Engineer: The starting design is a nanobody against a phage gp6-like head-tail connector protein from Eubacteriales.

Target: MTVSLEEVKLYLRVDSNEEDELITSFIFTIEELCEGVLRRPLTEFAIVPETIKQAILYGVGCLYEQREIADIKAILVFLKSVLFSYRQEEW

Starting design: QVQLVESGGGLVQAGGSLRLSCAASGYTDSLEAMGWFRQAPGKEREGVAAMSVSGRYTLYADSVKGRFTISRDKGKNTVYLQMDSLKPEDTATYYCAAVEVTYSGETFIHWGQGTQVTVSS

A model of the two together, with the target as the first chain:
Amino acid sequence: MTVSLEEVKLYLRVDSNEEDELITSFIFTIEELCEGVLRRPLTEFAIVPETIKQAILYGVGCLYEQREIADIKAILVFLKSVLFSYRQEEW
Amino acid sequence: QVQLVESGGGLVQAGGSLRLSCAASGYTDSLEAMGWFRQAPGKEREGVAAMSVSGRYTLYADSVKGRFTISRDKGKNTVYLQMDSLKPEDTATYYCAAVEVTYSGETFIHWGQGTQVTVSS
């Protein structure tokens, strides 16, 4: 994981461990979305740019507050646009 | 039927400030996010700033981070973009966008008509 569970819990202002599995699943989901937008794995970055980390935190925040009604397409609207400059060109 | 009405664009000198506003209205389903895009002539429309439905989570493009601030009016469906330290490269038509998820689970992106921002050197 590019962001830790502890970082995400601090961002969400969550103090308990009861939702750890749920929040972890949100992190994986958003990281996977970001890799699709970037067209490369996050592990290719020696140091992940702060903007990419903030995009991951934003996406997890949206999933956390919307839960069952969260729509990945809605989250992608802004992620694609903000991460465009980090996207790998394809050959 | 979400409708978006933008205002606040204009002509400003480099280094100046503008505040855009976007009022959302409608009789159906909750919005999930609101934000701003911009498009300069000959370029693709690009995202500038986004805000989650609660207003708690925000995201900015690198080119505007630290200069632009998205905010909302408590108790109204109005979202603002405060644009400070404006540069000529910020010249574009700015569009408000709102993402709606209907009761049936369909996703719609609603666009405002756009407001022109021109930054002179």

How does it sit?

Analyst: Every structure and binding effect here is computed, and none is measured. Numbering runs sequentially along each chain, without an antibody scheme. The binder's CDR2 lies against the target's Y11, L12, Y58 and E65. CDR1 reaches the target's Q66 and F78, CDR3 covers its D71, A74 and V77, and the framework hydrogen-bonds to its T51, S81 and Y86. Each mutant is compared with the parent sequence, the best design so far.

Engineer: The binder's V99 packs against the target's A74 and V77. Is V99I a help, a hindrance or neither?

Analyst: A predicted hindrance, with no reliable pose. The extra carbon may not fit against that helix.

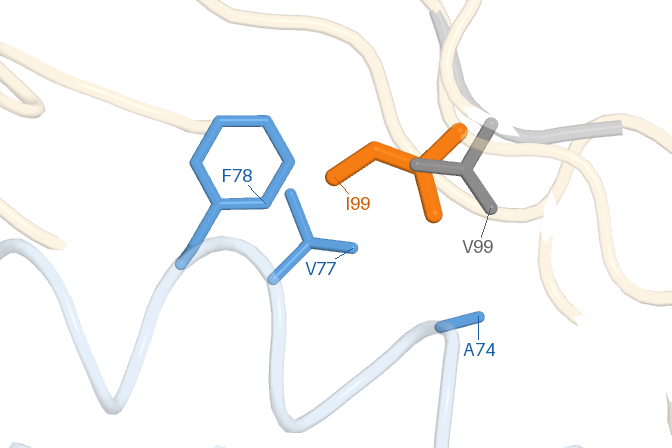
V99I overlaid on the parent's pose near target A74, V77 and F78, with the old side chain gray, the new one orange and target residues blue. These views use one predicted model apiece and draw its polar contacts as dashes; some don't hold up in repeat predictions, and the text doesn't count them.

Engineer: The binder's S52 hydrogen-bonds to the target's E65. Should S52T be considered a gain-of-binding mutant?

Analyst: No, it is predicted to lose binding, and its placement is uncertain. Threonine keeps the hydroxyl, so its added methyl may be the obstacle.

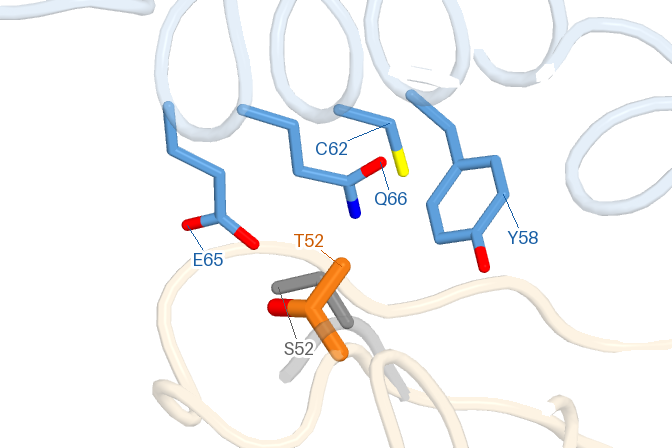
S52T overlaid on the parent's pose near target Y58, C62, E65 and Q66.

Engineer: The binder's A33 and A50 rest on the target's F78. A50 also packs on target Y58, which binder T58 grazes. Does A33Y/A50D/T58R make a weaker binder?

Analyst: Yes, weaker in the prediction, with no dependable pose. Bulk or charge against those aromatic rings could be responsible, but the substitutions aren't separable.

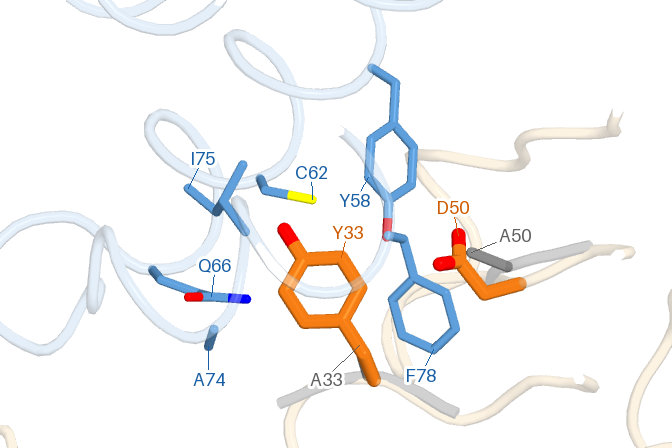
A33Y and A50D overlaid on the parent's pose near target Y58 and F78.

Engineer: The binder's S54 hydrogen-bonds to target E65, and its G105 skims target D71. What is your verdict on S54T/G105A?

Analyst: A hindrance, as modelled. Each adds only a methyl, but without a trustworthy pose I can't say which matters.

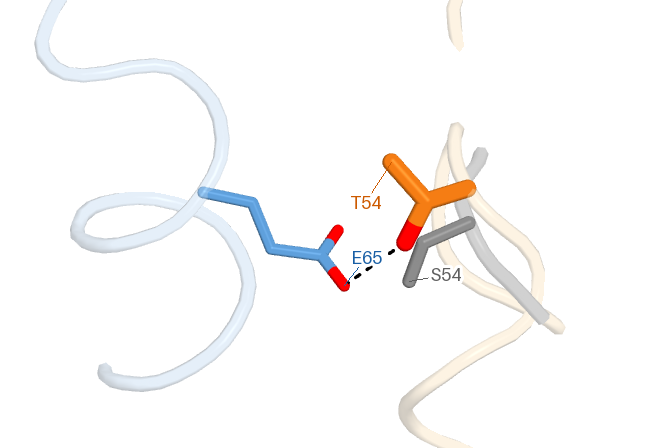
S54T beside target E65.

Engineer: The binder's V53 only brushes the target's E65 and Q66. Does V53G gain binding?

Analyst: Yes, it is predicted to, and it becomes the parent sequence. Glycine only brushes E65, so contacts don't explain the gain. Its flexibility may help the loop settle.

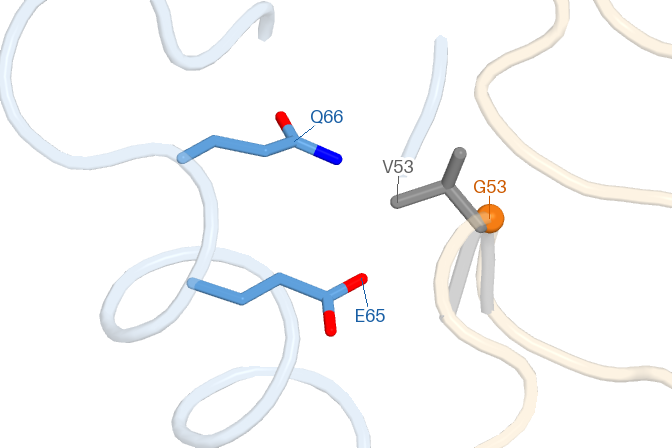
V53G near target E65 and Q66.

Engineer: The binder's Y57 packs among the target's Y11, L12, Y58, G61 and E65, while its T107 hydrogen-bonds to target D71. Is Y57F/T107V weaker?

Analyst: Not weaker; predicted stronger, in fact, and both carry forward. F57 keeps the same neighbours, and V107 packs against target D71, K73 and A74. Binder R56 gains a hydrogen bond to the target's L12 backbone, while binder S52 loses its bond to E65. Both substitutions remove a hydroxyl, perhaps suiting nonpolar surroundings, but neither can be credited alone.

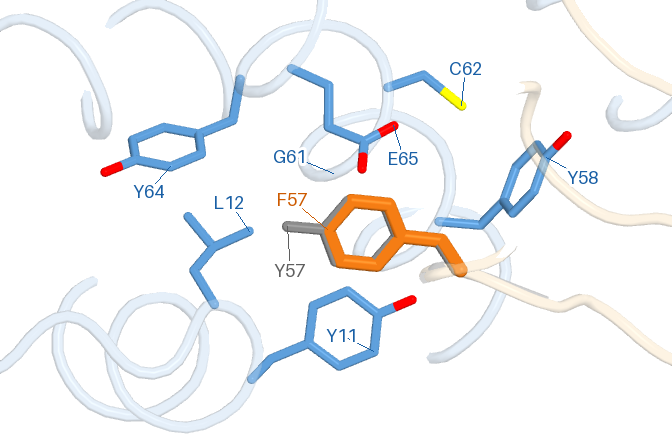
Y57F among target Y11, L12, Y58, G61 and E65.

Engineer: Binder A33 sits on target F78, S52 now grazes target Y58, C62 and E65, and G105 skims target D71. Does A33F/S52D/G105S help or hinder?

Analyst: A large predicted hindrance, with no convincing pose. Aspartate might repel the target's E65, or phenylalanine might crowd its F78.

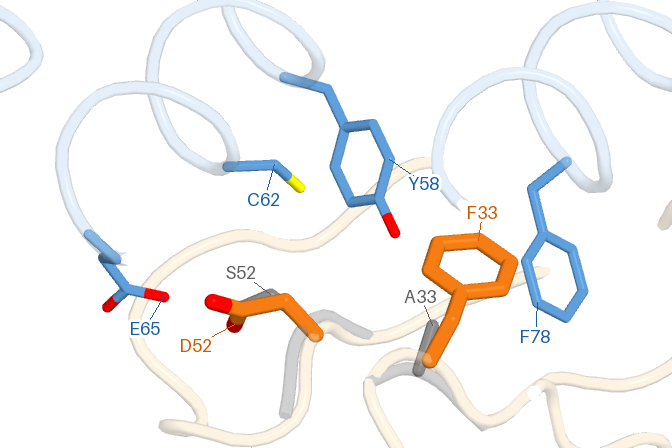
A33F and S52D overlaid on the parent's pose near target Y58, C62, E65 and F78.

Engineer: The binder's F57 nestles among target Y11, L12, Y58, G61 and E65. Is F57L a gain-of-binding mutant?

Analyst: No, it loses a great deal of predicted binding, and no pose is reliable. Leucine is hydrophobic too, so this site probably needs a broad, flat ring.

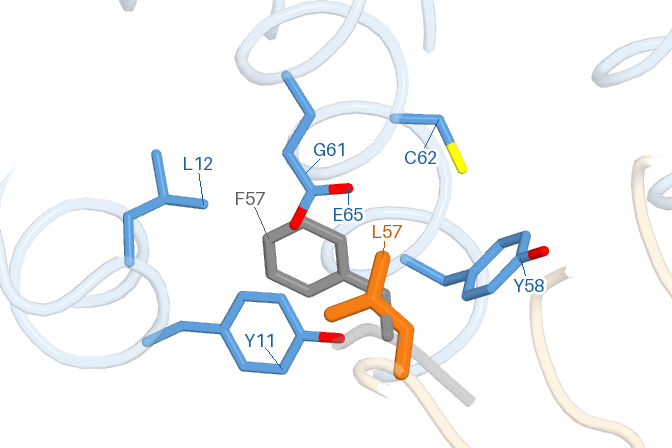
F57L among target Y11, L12, Y58, G61 and E65.

Engineer: The binder's E32 hydrogen-bonds to the target's Q66. Does E32Q weaken binding?

Analyst: No, it is predicted to be far stronger and becomes the parent sequence. Q32 packs on Q66 and hydrogen-bonds to the target's I69 backbone. Binder S52 regains its bond to E65, and binder F37 and A50 pack on target V77 and Y58, respectively. An amide can donate hydrogen bonds where a carboxylate cannot, and shedding negative charge probably helps near the target's D71.

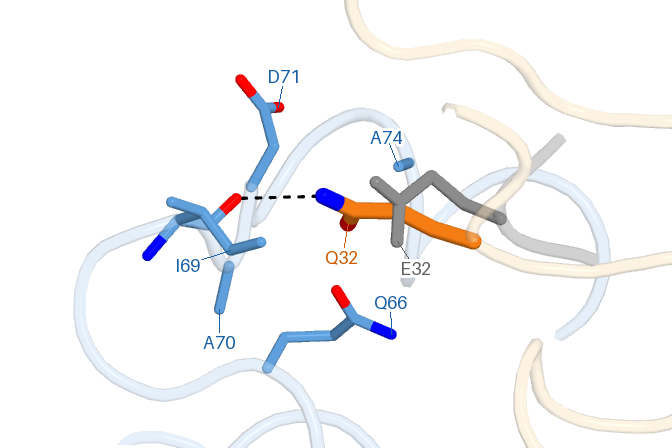
E32Q near target Q66, I69 and D71.

Engineer: Binder Q32 holds target Q66 and I69, A33 meets target F78, and G53's backbone now bonds to target E65. Your verdict on Q32R/A33L/G53A?

Analyst: A large hindrance, by the prediction. L33 reaches target A74, I75 and F78, but R32 loses I69 and hardly meets Q66, and A53 loses the backbone bond. Binder F37 and V107 also shed packing. Added bulk may displace the loops, though no single substitution is isolated.

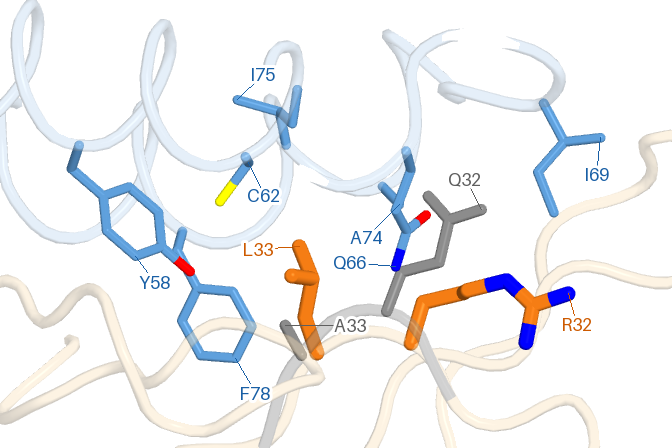
Q32R and A33L near target Q66, I69, A74, I75 and F78.

Engineer: Binder L31 has no lasting target contact, Q32 still holds target Q66 and I69, and A33 meets target F78. Does L31I/Q32R/A33S gain binding?

Analyst: Yes, a predicted gain, and all three enter the parent sequence. R32 hydrogen-bonds to target Q66 and the I69 backbone, and packs on I69. S33 stays on F78, and I31 still has no steady partner. Binder V99 picks up target F78, while F37 loses target V77. Arginine may need small residues at 33 or 53 to reach its partners, but the credit is shared.

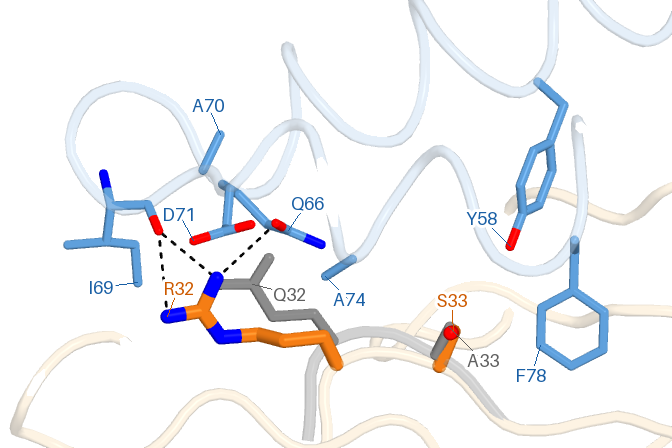
Q32R and A33S near target Q66, I69 and F78.

Engineer: Binder S54 bonds to target E65 through side chain and backbone, R56 bonds to the target's L12 backbone, and I109 packs on target V77. Is S54A/R56K/I109Q weaker?

Analyst: Yes, it is expected to be weaker. A54 keeps the backbone bond but lacks the hydroxyl, and K56 loses L12. Q109 still meets V77, and binder L59 adds target L79. The missing hydrogen bonds are plausible causes.

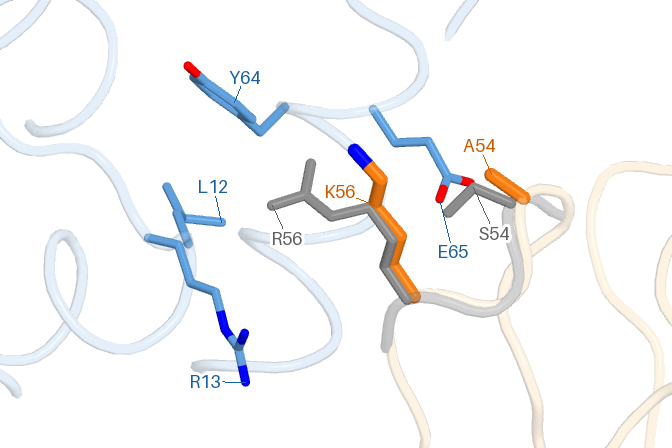
R56K and S54A near target L12, R13 and E65.

Engineer: Binder G35 scarcely reaches target F78, and S52 bonds to target E65. Is G35H/S52W a help or a hindrance?

Analyst: A large computed hindrance. H35 packs on F78, and W52 spreads across target Y58, C62, Q66, D71, A74 and I75, without the E65 bond. Binder R32 leaves Q66 and I69 for salt bridges with target E68 and D71. The new packing seems to come at the expense of better-fitting hydrogen bonds.

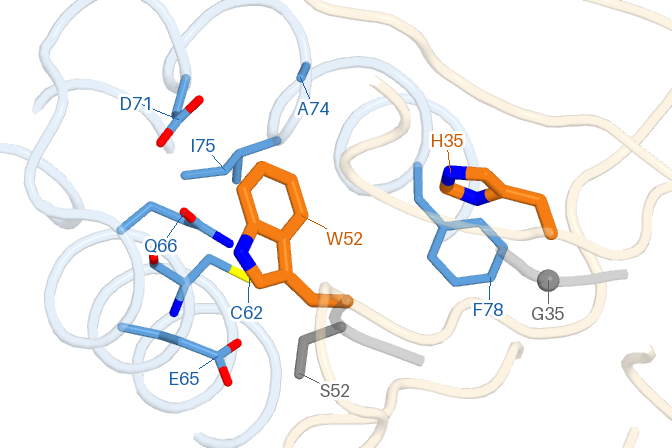
S52W and G35H near target C62, E65, Q66, D71, I75 and F78.

Engineer: Binder S33 rests on target F78, G35 grazes it, and F57 fills the site by target Y11, L12 and Y58. Is S33G/G35E/F57V a gain?

Analyst: No, a large predicted loss, with no credible pose. Losing the ring fits the F57L result, though glutamate near the target's F78 could also hurt.

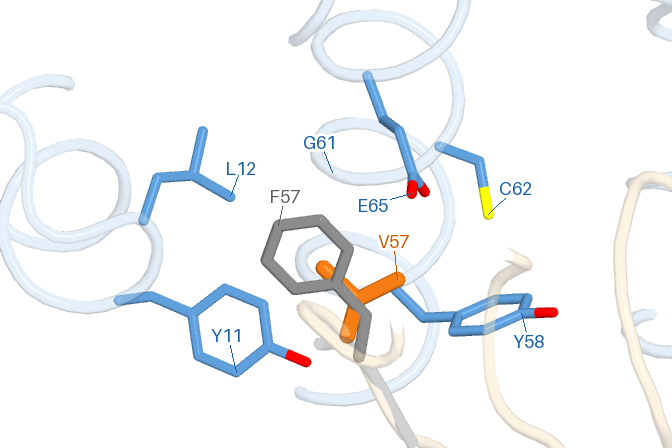
F57V among target Y11, L12, Y58, G61 and E65.

Engineer: The binder's L59 packs against the target's Q54, A55, Y58 and V82. Does L59D make a weaker binder?

Analyst: Yes, far weaker as modelled, and its placement is unresolved. Burying a carboxylate on this largely hydrophobic patch would probably cost water interactions with little in return.

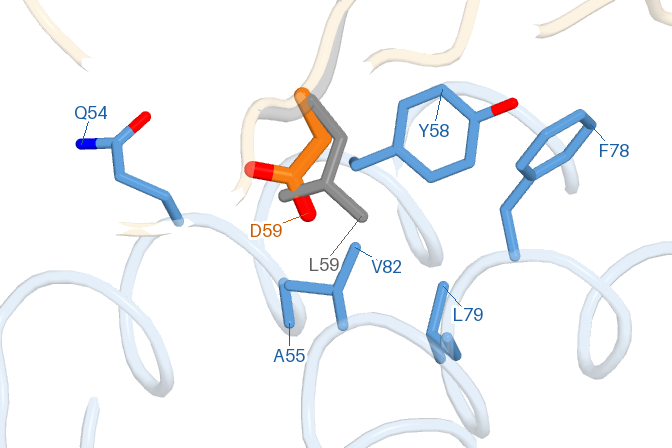
L59D overlaid on the parent's pose near target Q54, A55, Y58 and V82.

Engineer: Binder S33 meets target F78, S54 bonds to target E65, and L59 covers target Q54, A55, Y58 and V82. Your verdict on S33T/S54P/L59I?

Analyst: A large predicted hindrance. T33 adds a hydrogen bond to target Y58 and packing on A74, but P54 loses both bonds to E65, and I59 loses Q54. Binder R32 also lets go of target I69, and F37 of target S81. Proline has neither a hydroxyl nor a backbone NH to offer, which may explain part of the loss.

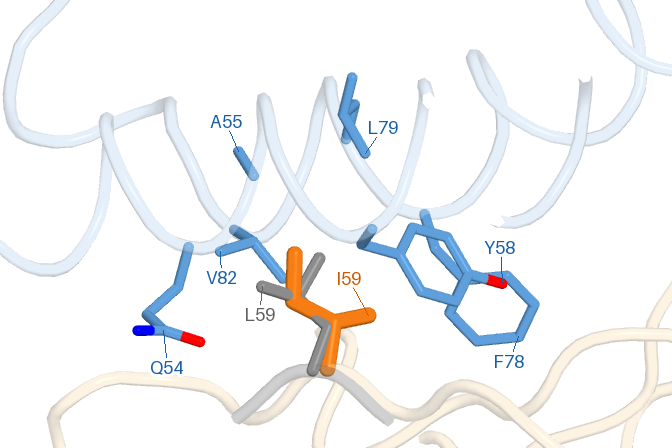
L59I near target Q54, A55, Y58 and V82.

Engineer: The binder's G105 lightly brushes the target's D71 and K73. Should G105E count as a gain?

Analyst: No, predicted binding is about neutral, and the parent sequence stays. E105 only skims D71, while binder R32 adds packing on target Q66. Position 105 probably lies too far out to matter much.

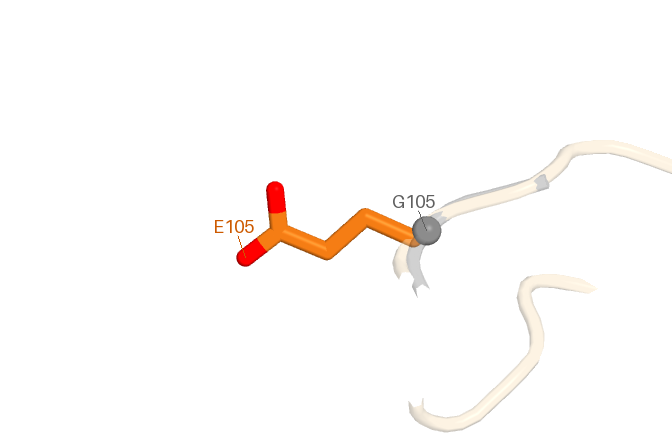
G105E, with no target residue close enough to be drawn.

Engineer: Binder L59 still spans target Q54, A55, Y58 and V82. Is L59V weaker?

Analyst: Yes, predicted weaker. Valine keeps the other contacts but loses Q54, as isoleucine does. Leucine's reach and shape seem to matter alongside its hydrophobicity.

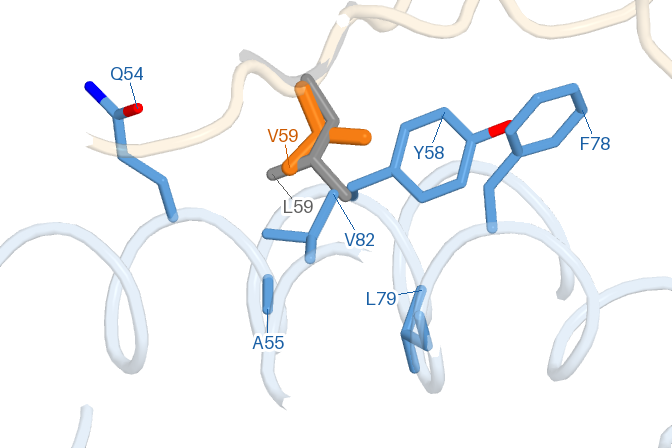
L59V near target Q54, A55, Y58 and V82.

Engineer: Which design is best overall?

Analyst: The one carrying L31I/E32R/A33S/V53G/Y57F/T107V. It is predicted to bind far better than the start, with a confidently modelled interface.

Final design: QVQLVESGGGLVQAGGSLRLSCAASGYTDSIRSMGWFRQAPGKEREGVAAMSGSGRFTLYADSVKGRFTISRDKGKNTVYLQMDSLKPEDTATYYCAAVEVTYSGEVFIHWGQGTQVTVSS

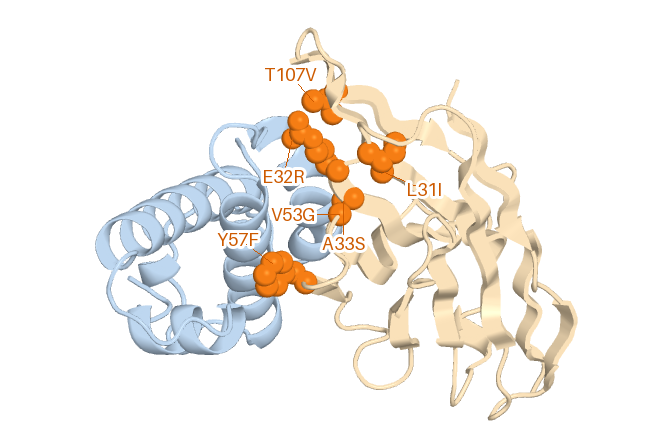
The whole final complex, with the target pale blue, the binder pale orange and side chains that differ from the start as orange spheres.

Engineer: What does this target want from a binder?

Analyst: The predictions favor an aromatic ring at binder position 57, against target Y11, L12 and Y58, and leucine at 59, spanning target Q54 to V82's patch. They favor a compact binder loop around the target's E65, with serine at 52 and 54 and glycine at 53. Binder position 32 does best with a long hydrogen-bond donor, glutamine or, in the right company, arginine, reaching target Q66 and the I69 backbone.

Small residues at binder positions 33, 35 and 50 appear to suit the target's F78, though that evidence comes from combined substitutions. The favored design also has valines at 99 and 107 against the helix bearing target A74, R56 bonded to the target's L12 backbone, and the framework's bonds to target T51, S81 and Y86 intact.

The predictions argue against acidic side chains at binder positions 32 and 59, extra bulk at 52 or 99, and removing the ring at 57. Added contacts are not enough when they displace the hydrogen bonds to the target's E65, Q66 and I69.